# Mutating an antibody Fv against peptide methionine sulfoxide reductase

The target is a bacterial peptide methionine sulfoxide reductase: MEWLTALNTYPHGYSEAWFDGRRYGVTRHRHVQGRAETFYAERLGGQDVISCNVYHTHVPLLKPCEMSAEKVIDFLIRSRPITTA

The starting Fv, numbered sequentially along each chain, is: VH: EVQLQESGPSLVKPSQTLSLTCSVTGDSIINYELSWIRKFPGNKLEYMGYIFNKENILYHPSLKSRISITRDTSKNQYYLQLNSVTTEDTATYYCARNHGKYWGQGTSVTVSS VL: DIVLTQSPATLSVTPGDSVSLSCRASQSILRLLHWYQQKSHESPRLLIKYAKKSLSGIPSRFSGSGSGTDFTLSINSVETEDFGMYFCQQRLTLPTTFGGGTKLEIK

Folding the sequences together gives this model.
């Protein structure tokens, strides 16, 4: 799954990313011993938000909170986590 | 149109198990997260935990040793068990879905001898 | 756990007044702050998501603001139906937590 591979490039906790030339604040948190996650991103200085839960079942399920799954997946695949040393 | 309704006893004795049911109508419970939340006397709200399915259940750490959240998809119902209750468990108990968009009406539970 | 502190605990006003209710987080929660109203004998009602996004059907006199640690729910020209409890909730980390509430009551 391309979006799951992309999700896994994000560190847990707070990070930042580039998406469409804009900077986003991002959080990724694990729950239930890693069987569930929350992913949230917001455009810094703007209104855009990305929010979903991921349930790591036999087939991983991505459940958006307030937007289409397409929008969440597009963010995951095309955003670029800002690398920290 | 989804509707949630809590049911169960209004009075439970200390040391017993509190058992509540959340009945869901208007939609299937499959692939949805359901939360249990309670409101204490004094208007304090506490998130108790959620269930998505058998593999994805989260409990508030302070309750983990005595709480169980389960579901029955054939009955479209969720269940809350809270073991070894004390008077501090006296509260109104709610089930809620869609991150707090849908709430049941709540059921008042008193723990008293 | 992320602690949310709501102030004031009680706000006594006359209908027609405009008010601001505060919610402060113990650490940054970005915009992951939601507001609920709960009237007597009712279930909580979600008013605002993501600090500023009103749900459909919520009167325009309700608005939210803030980011990070400081958040405000504003009610412009309070109506008699607005009296009750108001809670903030963070959903950045689980278990989600609620503020202690602000009681909006008639003066």
């Amino acid at each position: 799954m391309e979006w799951l591979t992309a999700l896994n490039t994000y560190p847990h906790g707070y990070s930042e990313a580039w998406f469409d030339g804009r900077r986003y604040g991002v959080t990724r948190h694990r729950h239930v011993q890693g069987r569930a996650e929350t992913f949230y991103a917001e455009r810094l200085g703007g209104q855009d938000v990305i929010s979903c839960n991921v349930y790591h079942t036999h087939v991983p399920l991505l459940k958006p909170c307030e937007m289409s799954a397409e929008k969440v997946i597009d963010f995951l695949i095309r955003s670029r986590p800002i690398t920290t040393a | 149109e989804v509707q949630l309704q809590e049911s169960g006893p209004s009075l439970v004795k200390p040391s017993q198990t509190l058992s509540l049911t959340c009945s869901v109508t208007g939609d299937s419970i499959i692939n949805y997260e359901l939360s249990w939340i309670r409101k204490f006397p004094g208007n304090k709200l506490e998130y108790m935990g959620y269930i998505f399915n058998k593999e994805n259940i989260l409990y508030h750490p302070s309750l983990k040793s005595r709480i169980s959240i389960t579901r029955d998809t054939s009955k479209n119902q969720y269940y809350l068990q809270l073991n070894s209750v004390t008077t501090e468990d006296t509260a109104t108990y709610y089930c809620a879905r869609n991150h707090g968009k849908y709430w049941g009406q709540g059921t008042s539970v008193t723990v008293s001898s | 756990d992320i602690v949310l502190t709501q102030s004031p605990a009680t706000l006594s006003v006359t209908p027609g007044d405009s008010v601001s209710l505060s919610c402060r987080a113990s650490q940054s929660i970005l915009r992951l702050l939601h507001w609920y109203q709960q009237k007597s004998h009712e279930s909580p009602r979600l008013l605002i998501k993501y600090a500023k996004k009103s749900l459909s059907g919520i009167p325009s006199r309700f608005s939210g603001s803030g980011s990070g640690t400081d958040f405000t729910l504003s009610i412009n020209s309070v109506e008699t139906e607005d009296f009750g409890m108001y809670f903030c909730q963070q959903r950045l980390t689980l278990p989600t937590t609620f503020g202690g509430g602000t009681k909006l009551e008639i003066k």

All structures and binding effects described here are predicted by computation, not measured in a laboratory.

Variant 1. With heavy-chain N31Q and I57W and light-chain L32Y, predicted binding falls far short of the starting design, our first incumbent. Originally, heavy-chain Asn31 makes a backbone hydrogen bond to target Lys63, heavy-chain Ile57 grazes target Val32, and light-chain Leu32 rests against target Tyr40. The variant cannot be placed reliably on the target, so its contacts cannot tell us which mutation is responsible.

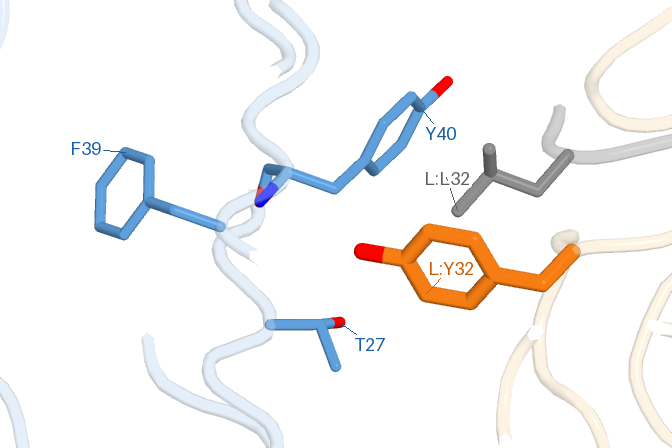
Light-chain L32Y, with the old side chain gray, the new one orange, and target Thr27, Phe39 and Tyr40 blue. In every panel, a dashed line is a polar contact in that particular model; the text goes by what most predictions agree on, which may be fewer bonds.

Variant 2. Heavy-chain Y50F and F52V are predicted to be very harmful to binding. In the incumbent, Tyr50 only brushes the target, while Phe52 lies against target Tyr55 and Leu61. No dependable pose emerges. Valine may be too short to cover that hydrophobic patch, though losing the tyrosine hydroxyl could also matter.

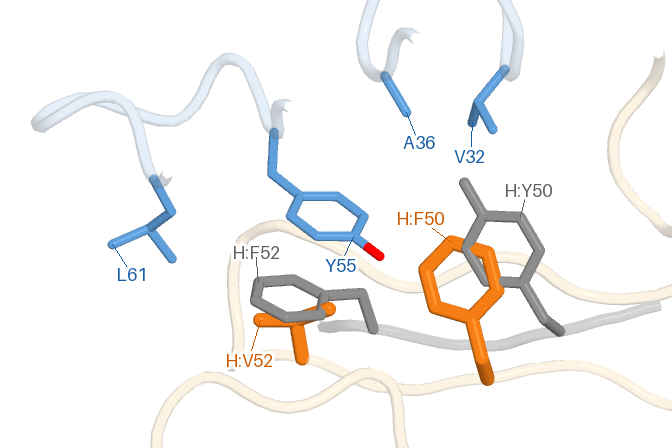
Heavy-chain F52V and Y50F beside target Val32, Ala36, Tyr55 and Leu61.

Variant 3. The computed effect of heavy-chain E55R and N56F with light-chain K53Q is positive, and this becomes the incumbent. Heavy-chain Arg55 keeps the backbone hydrogen bond to target Arg35, while Phe56 retains packing against target Arg35 and Tyr55 and adds Thr57. Light-chain Gln53 skims target Gln47 and Val49, where lysine had no lasting contact. Heavy-chain Tyr50 and Phe52 also gain packing against target His31 and Lys63, respectively. The new aromatic ring plausibly buries more surface, but no mutation can be credited alone.

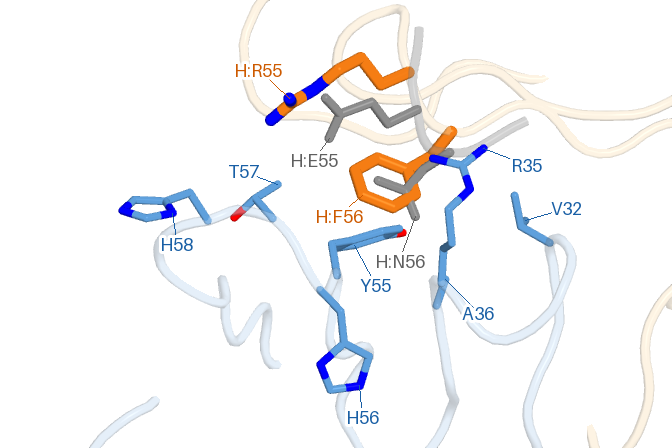
Heavy-chain N56F and E55R near target Arg35, Tyr55 and Thr57.

Variant 4. With heavy-chain R55T and light-chain R31K, predicted affinity falls sharply. Heavy-chain Thr55 loses the bond to target Arg35. Light-chain Lys31 preserves the salt bridge to target Glu42, but gives up a backbone hydrogen bond with it and bonds to the backbones of target Arg43 and Gly46. Light-chain Tyr50 also slips off target Glu66. Charge alone seems insufficient: arginine's branched tip can reach more partners than lysine's amine.

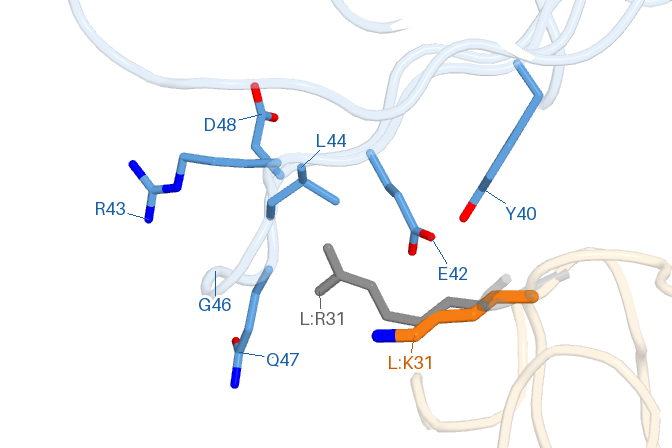
Light-chain R31K among target Glu42, Arg43 and Gly46.

Variant 5. The heavy-chain E33Y and I57T variant greatly underperforms the incumbent in modelled binding. Glu33 hydrogen-bonds to target Asn53 and Tyr55, whereas Ile57 hardly reaches target Val32. A bulky ring may not fit where the carboxylate sits, but without a trustworthy pose this remains a guess.

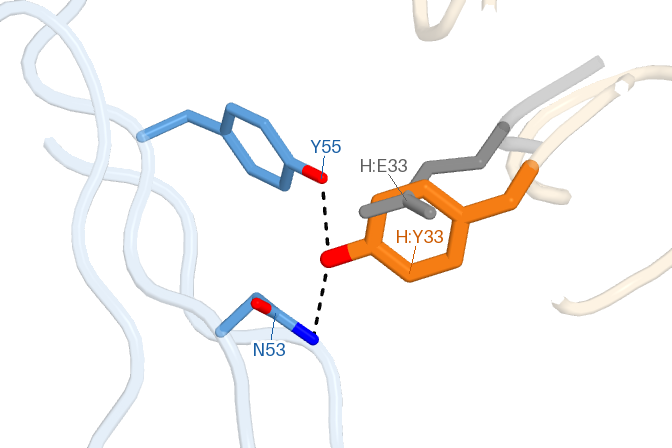
Heavy-chain E33Y beside target Asn53 and Tyr55.

Variant 6. Heavy-chain Y32Q and light-chain K52S are predicted to benefit binding, and both pass into the new incumbent. Heavy-chain position 32 has no persistent target contact before or after. Light-chain Ser52 hydrogen-bonds to target Gln47, which lysine only grazed, and light-chain Tyr50 gains a bond to the backbone of target Cys65. A short polar side chain appears to suit this spot, although the heavy-chain mutation may help indirectly.

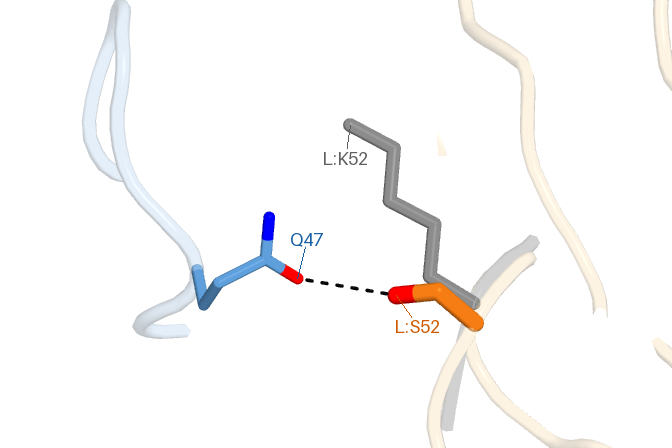
Light-chain K52S beside target Gln47.

Variant 7. The effect of heavy-chain Y50H and light-chain L32F on predicted binding is strongly negative. In the incumbent, heavy-chain Tyr50 hydrogen-bonds to target His31 and nestles against it and Tyr55, while light-chain Leu32 meets target Tyr40. The variant's placement is uncertain. Histidine may lack tyrosine's reach, or phenylalanine may crowd the leucine site.

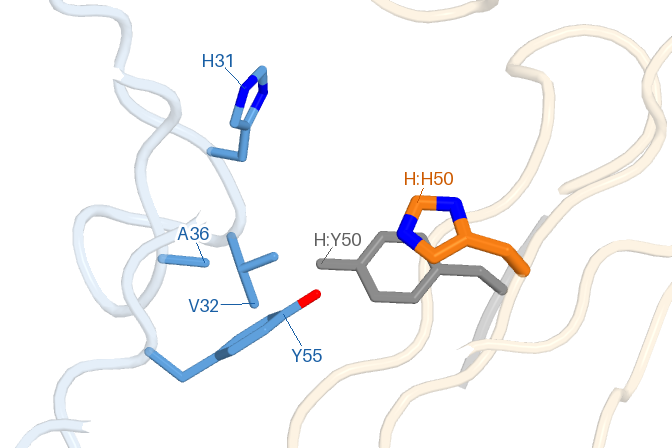
Heavy-chain Y50H near target His31, Val32, Ala36 and Tyr55.

Variant 8. With light-chain R31Y and L32A, expected affinity drops steeply, and no reliable complex emerges. Tyrosine cannot reproduce arginine's salt bridge to target Glu42, and alanine offers much less surface to target Tyr40, so neighboring contacts are probably weakened together.

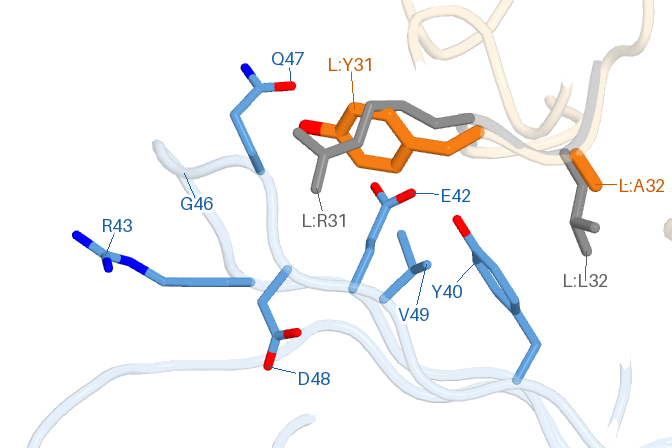
Light-chain R31Y and L32A, laid onto the earlier design's pose, near target Tyr40, Glu42, Arg43 and Gly46.

Variant 9. The variant with heavy-chain F56M and light-chain Y50E trails the incumbent badly in predicted binding. Methionine keeps phenylalanine's partners and adds target His56. Glutamate, however, only skims target Tyr40, Val49 and Ser51, losing tyrosine's packing and its hydrogen bonds to target Ser51 and Cys65. Heavy-chain Arg55 also approaches the like-charged target Arg35. The missing tyrosine is the likeliest cause, though it is not tested alone.

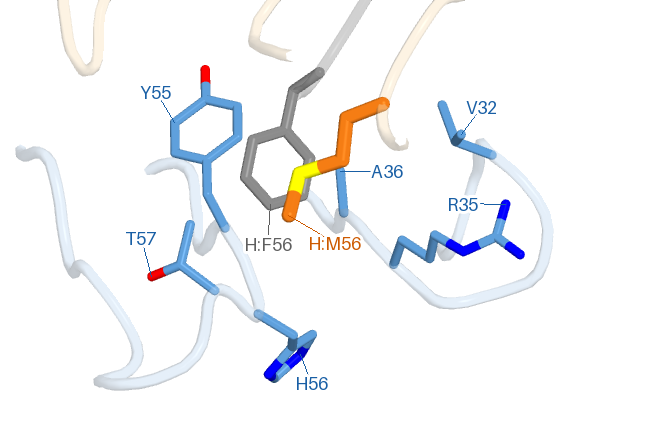
Heavy-chain F56M near target Arg35, Tyr55, His56 and Thr57.

Variant 10. Heavy-chain Y50R with light-chain R31K and S52Y is highly detrimental to computed binding. The replaced residues hydrogen-bond, respectively, to target His31, the stretch around Glu42, and Gln47. With no credible pose, the effects at these sites cannot be separated.

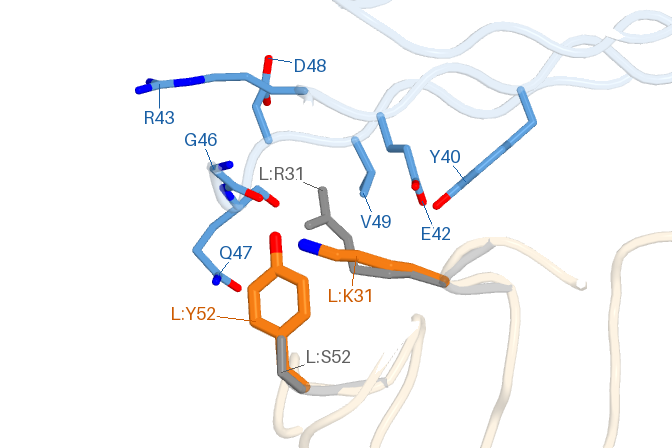
Light-chain R31K and S52Y, laid onto the earlier design's pose, near target Glu42, Gly46 and Gln47.

Variant 11. The predicted effect of light-chain L30I and Q53Y on binding is strongly negative. Ile30 keeps target Tyr14 but trades Tyr40 for Thr27, and light-chain Tyr53 loses glutamine's bond to the backbone of target Gln47. Among other shifts, light-chain Arg31 loses its backbone hydrogen bond to target Glu42. Isoleucine branches closer to the main chain than leucine, which may unsettle that neighbor.

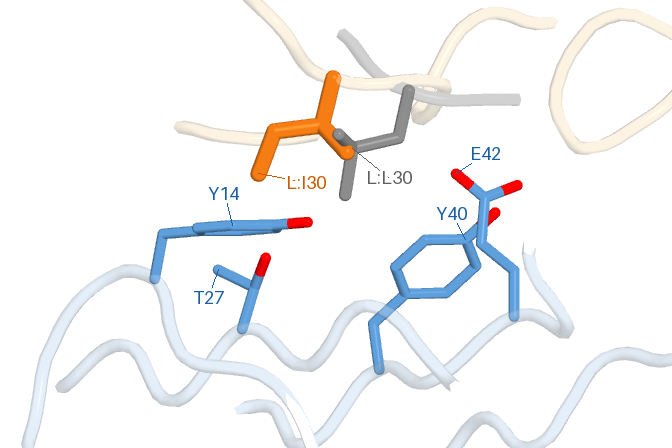
Light-chain L30I among target Tyr14, Thr27, Tyr40 and Glu42.

Variant 12. With heavy-chain E33F and R55W and light-chain L30V, modelled affinity plunges, and the pose is unresolved. Phenylalanine cannot supply glutamate's hydrogen bonds to target Asn53 and Tyr55, and valine may not span target Tyr14 and Tyr40 as leucine does. What tryptophan does beside target Arg35 is unknown.

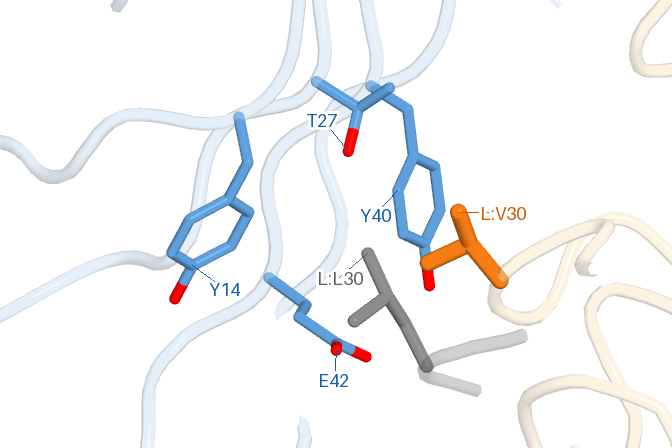
Light-chain L30V among target Tyr14, Thr27, Tyr40 and Glu42.

Variant 13. The variant combining heavy-chain F56Q with light-chain Y50L and L94I is predicted to bind far worse than the incumbent. It removes the rings facing target Tyr55 and Tyr40 and reshapes the side chain against target His31. Lost aromatic packing is a reasonable explanation, but there is no dependable structure to confirm it.

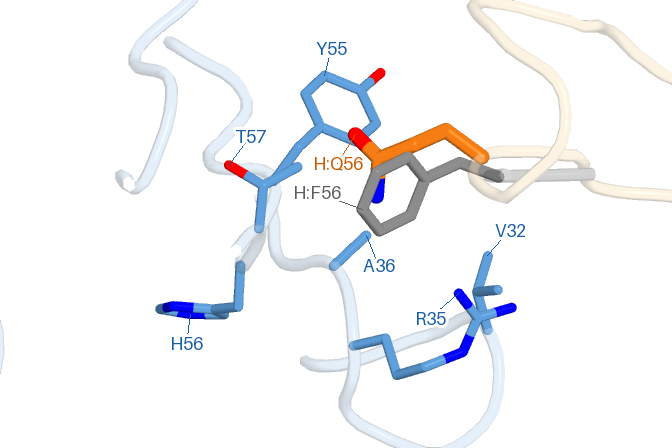
Heavy-chain F56Q, laid onto the earlier design's pose, near target Arg35, Tyr55 and Thr57.

Variant 14. Heavy-chain F56N and K101R are very harmful to predicted binding. The Fv adopts a different pose, with Asn56 bonding to the backbone of target Arg78 and heavy-chain Arg101 losing lysine's faint contact with target Glu66. The starting design carries Asn56 at the usual site, so that reversion alone may not explain the move.

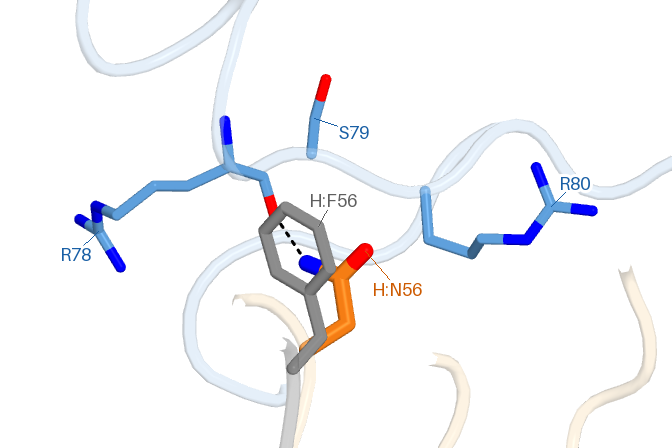
Heavy-chain F56N, with the old binder laid onto the new pose, near target Arg78, Ser79 and Arg80.

Variant 15. The computed effect of heavy-chain H99F and light-chain R31Y on binding is strongly negative. Histidine lies against target Cys65 and Glu66, and arginine pairs with target Glu42. The variant cannot be positioned with confidence. Losing the arginine is again a suspect, though the histidine may matter too.

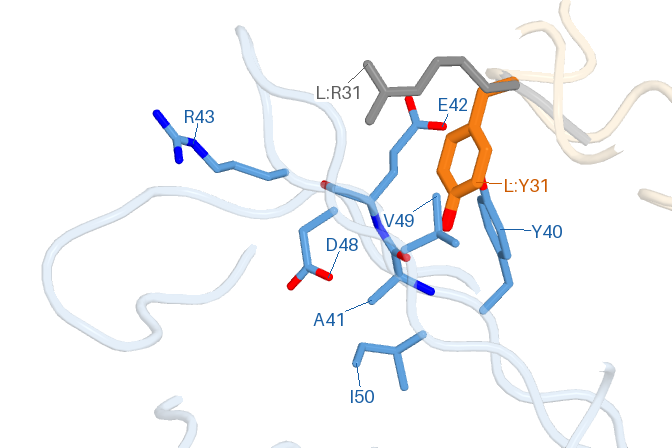
Light-chain R31Y, laid onto the earlier design's pose, near target Tyr40, Glu42 and Arg43.

The best design is variant 6, carrying heavy-chain Y32Q, E55R and N56F and light-chain K52S and K53Q. Its predicted binding is far better than the starting design's, and its interface is modelled with moderate confidence.

Its sequence is: VH: EVQLQESGPSLVKPSQTLSLTCSVTGDSIINQELSWIRKFPGNKLEYMGYIFNKRFILYHPSLKSRISITRDTSKNQYYLQLNSVTTEDTATYYCARNHGKYWGQGTSVTVSS VL: DIVLTQSPATLSVTPGDSVSLSCRASQSILRLLHWYQQKSHESPRLLIKYASQSLSGIPSRFSGSGSGTDFTLSINSVETEDFGMYFCQQRLTLPTTFGGGTKLEIK

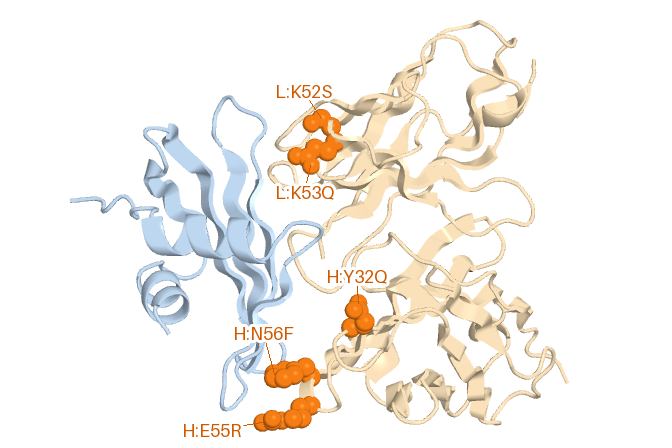
The final complex, with the target pale blue, the binder pale orange, and side chains that differ from the start as orange spheres.

What does this target want? Every variant combines mutations, so preferences at single positions are inferences. On the light chain, the predictions favor Arg31 for target Glu42 and the nearby backbone, flanked by Leu30 and Leu32 against target Tyr40. Light-chain Tyr50 supplies both aromatic packing and hydrogen bonds, while neutral, polar Ser52 and Gln53 engage target Gln47.

On the heavy chain, they favor aromatic Tyr50, Phe52 and Phe56 around target Tyr55, with heavy-chain Glu33 hydrogen-bonding to that residue and target Asn53.

The predictions argue against shrinking or replacing these rings, putting aromatics at heavy-chain position 33 or light-chain positions 31 and 32, and assuming that conservative swaps are safe. Even arginine to lysine and leucine to isoleucine appear only in variants with much poorer predicted binding.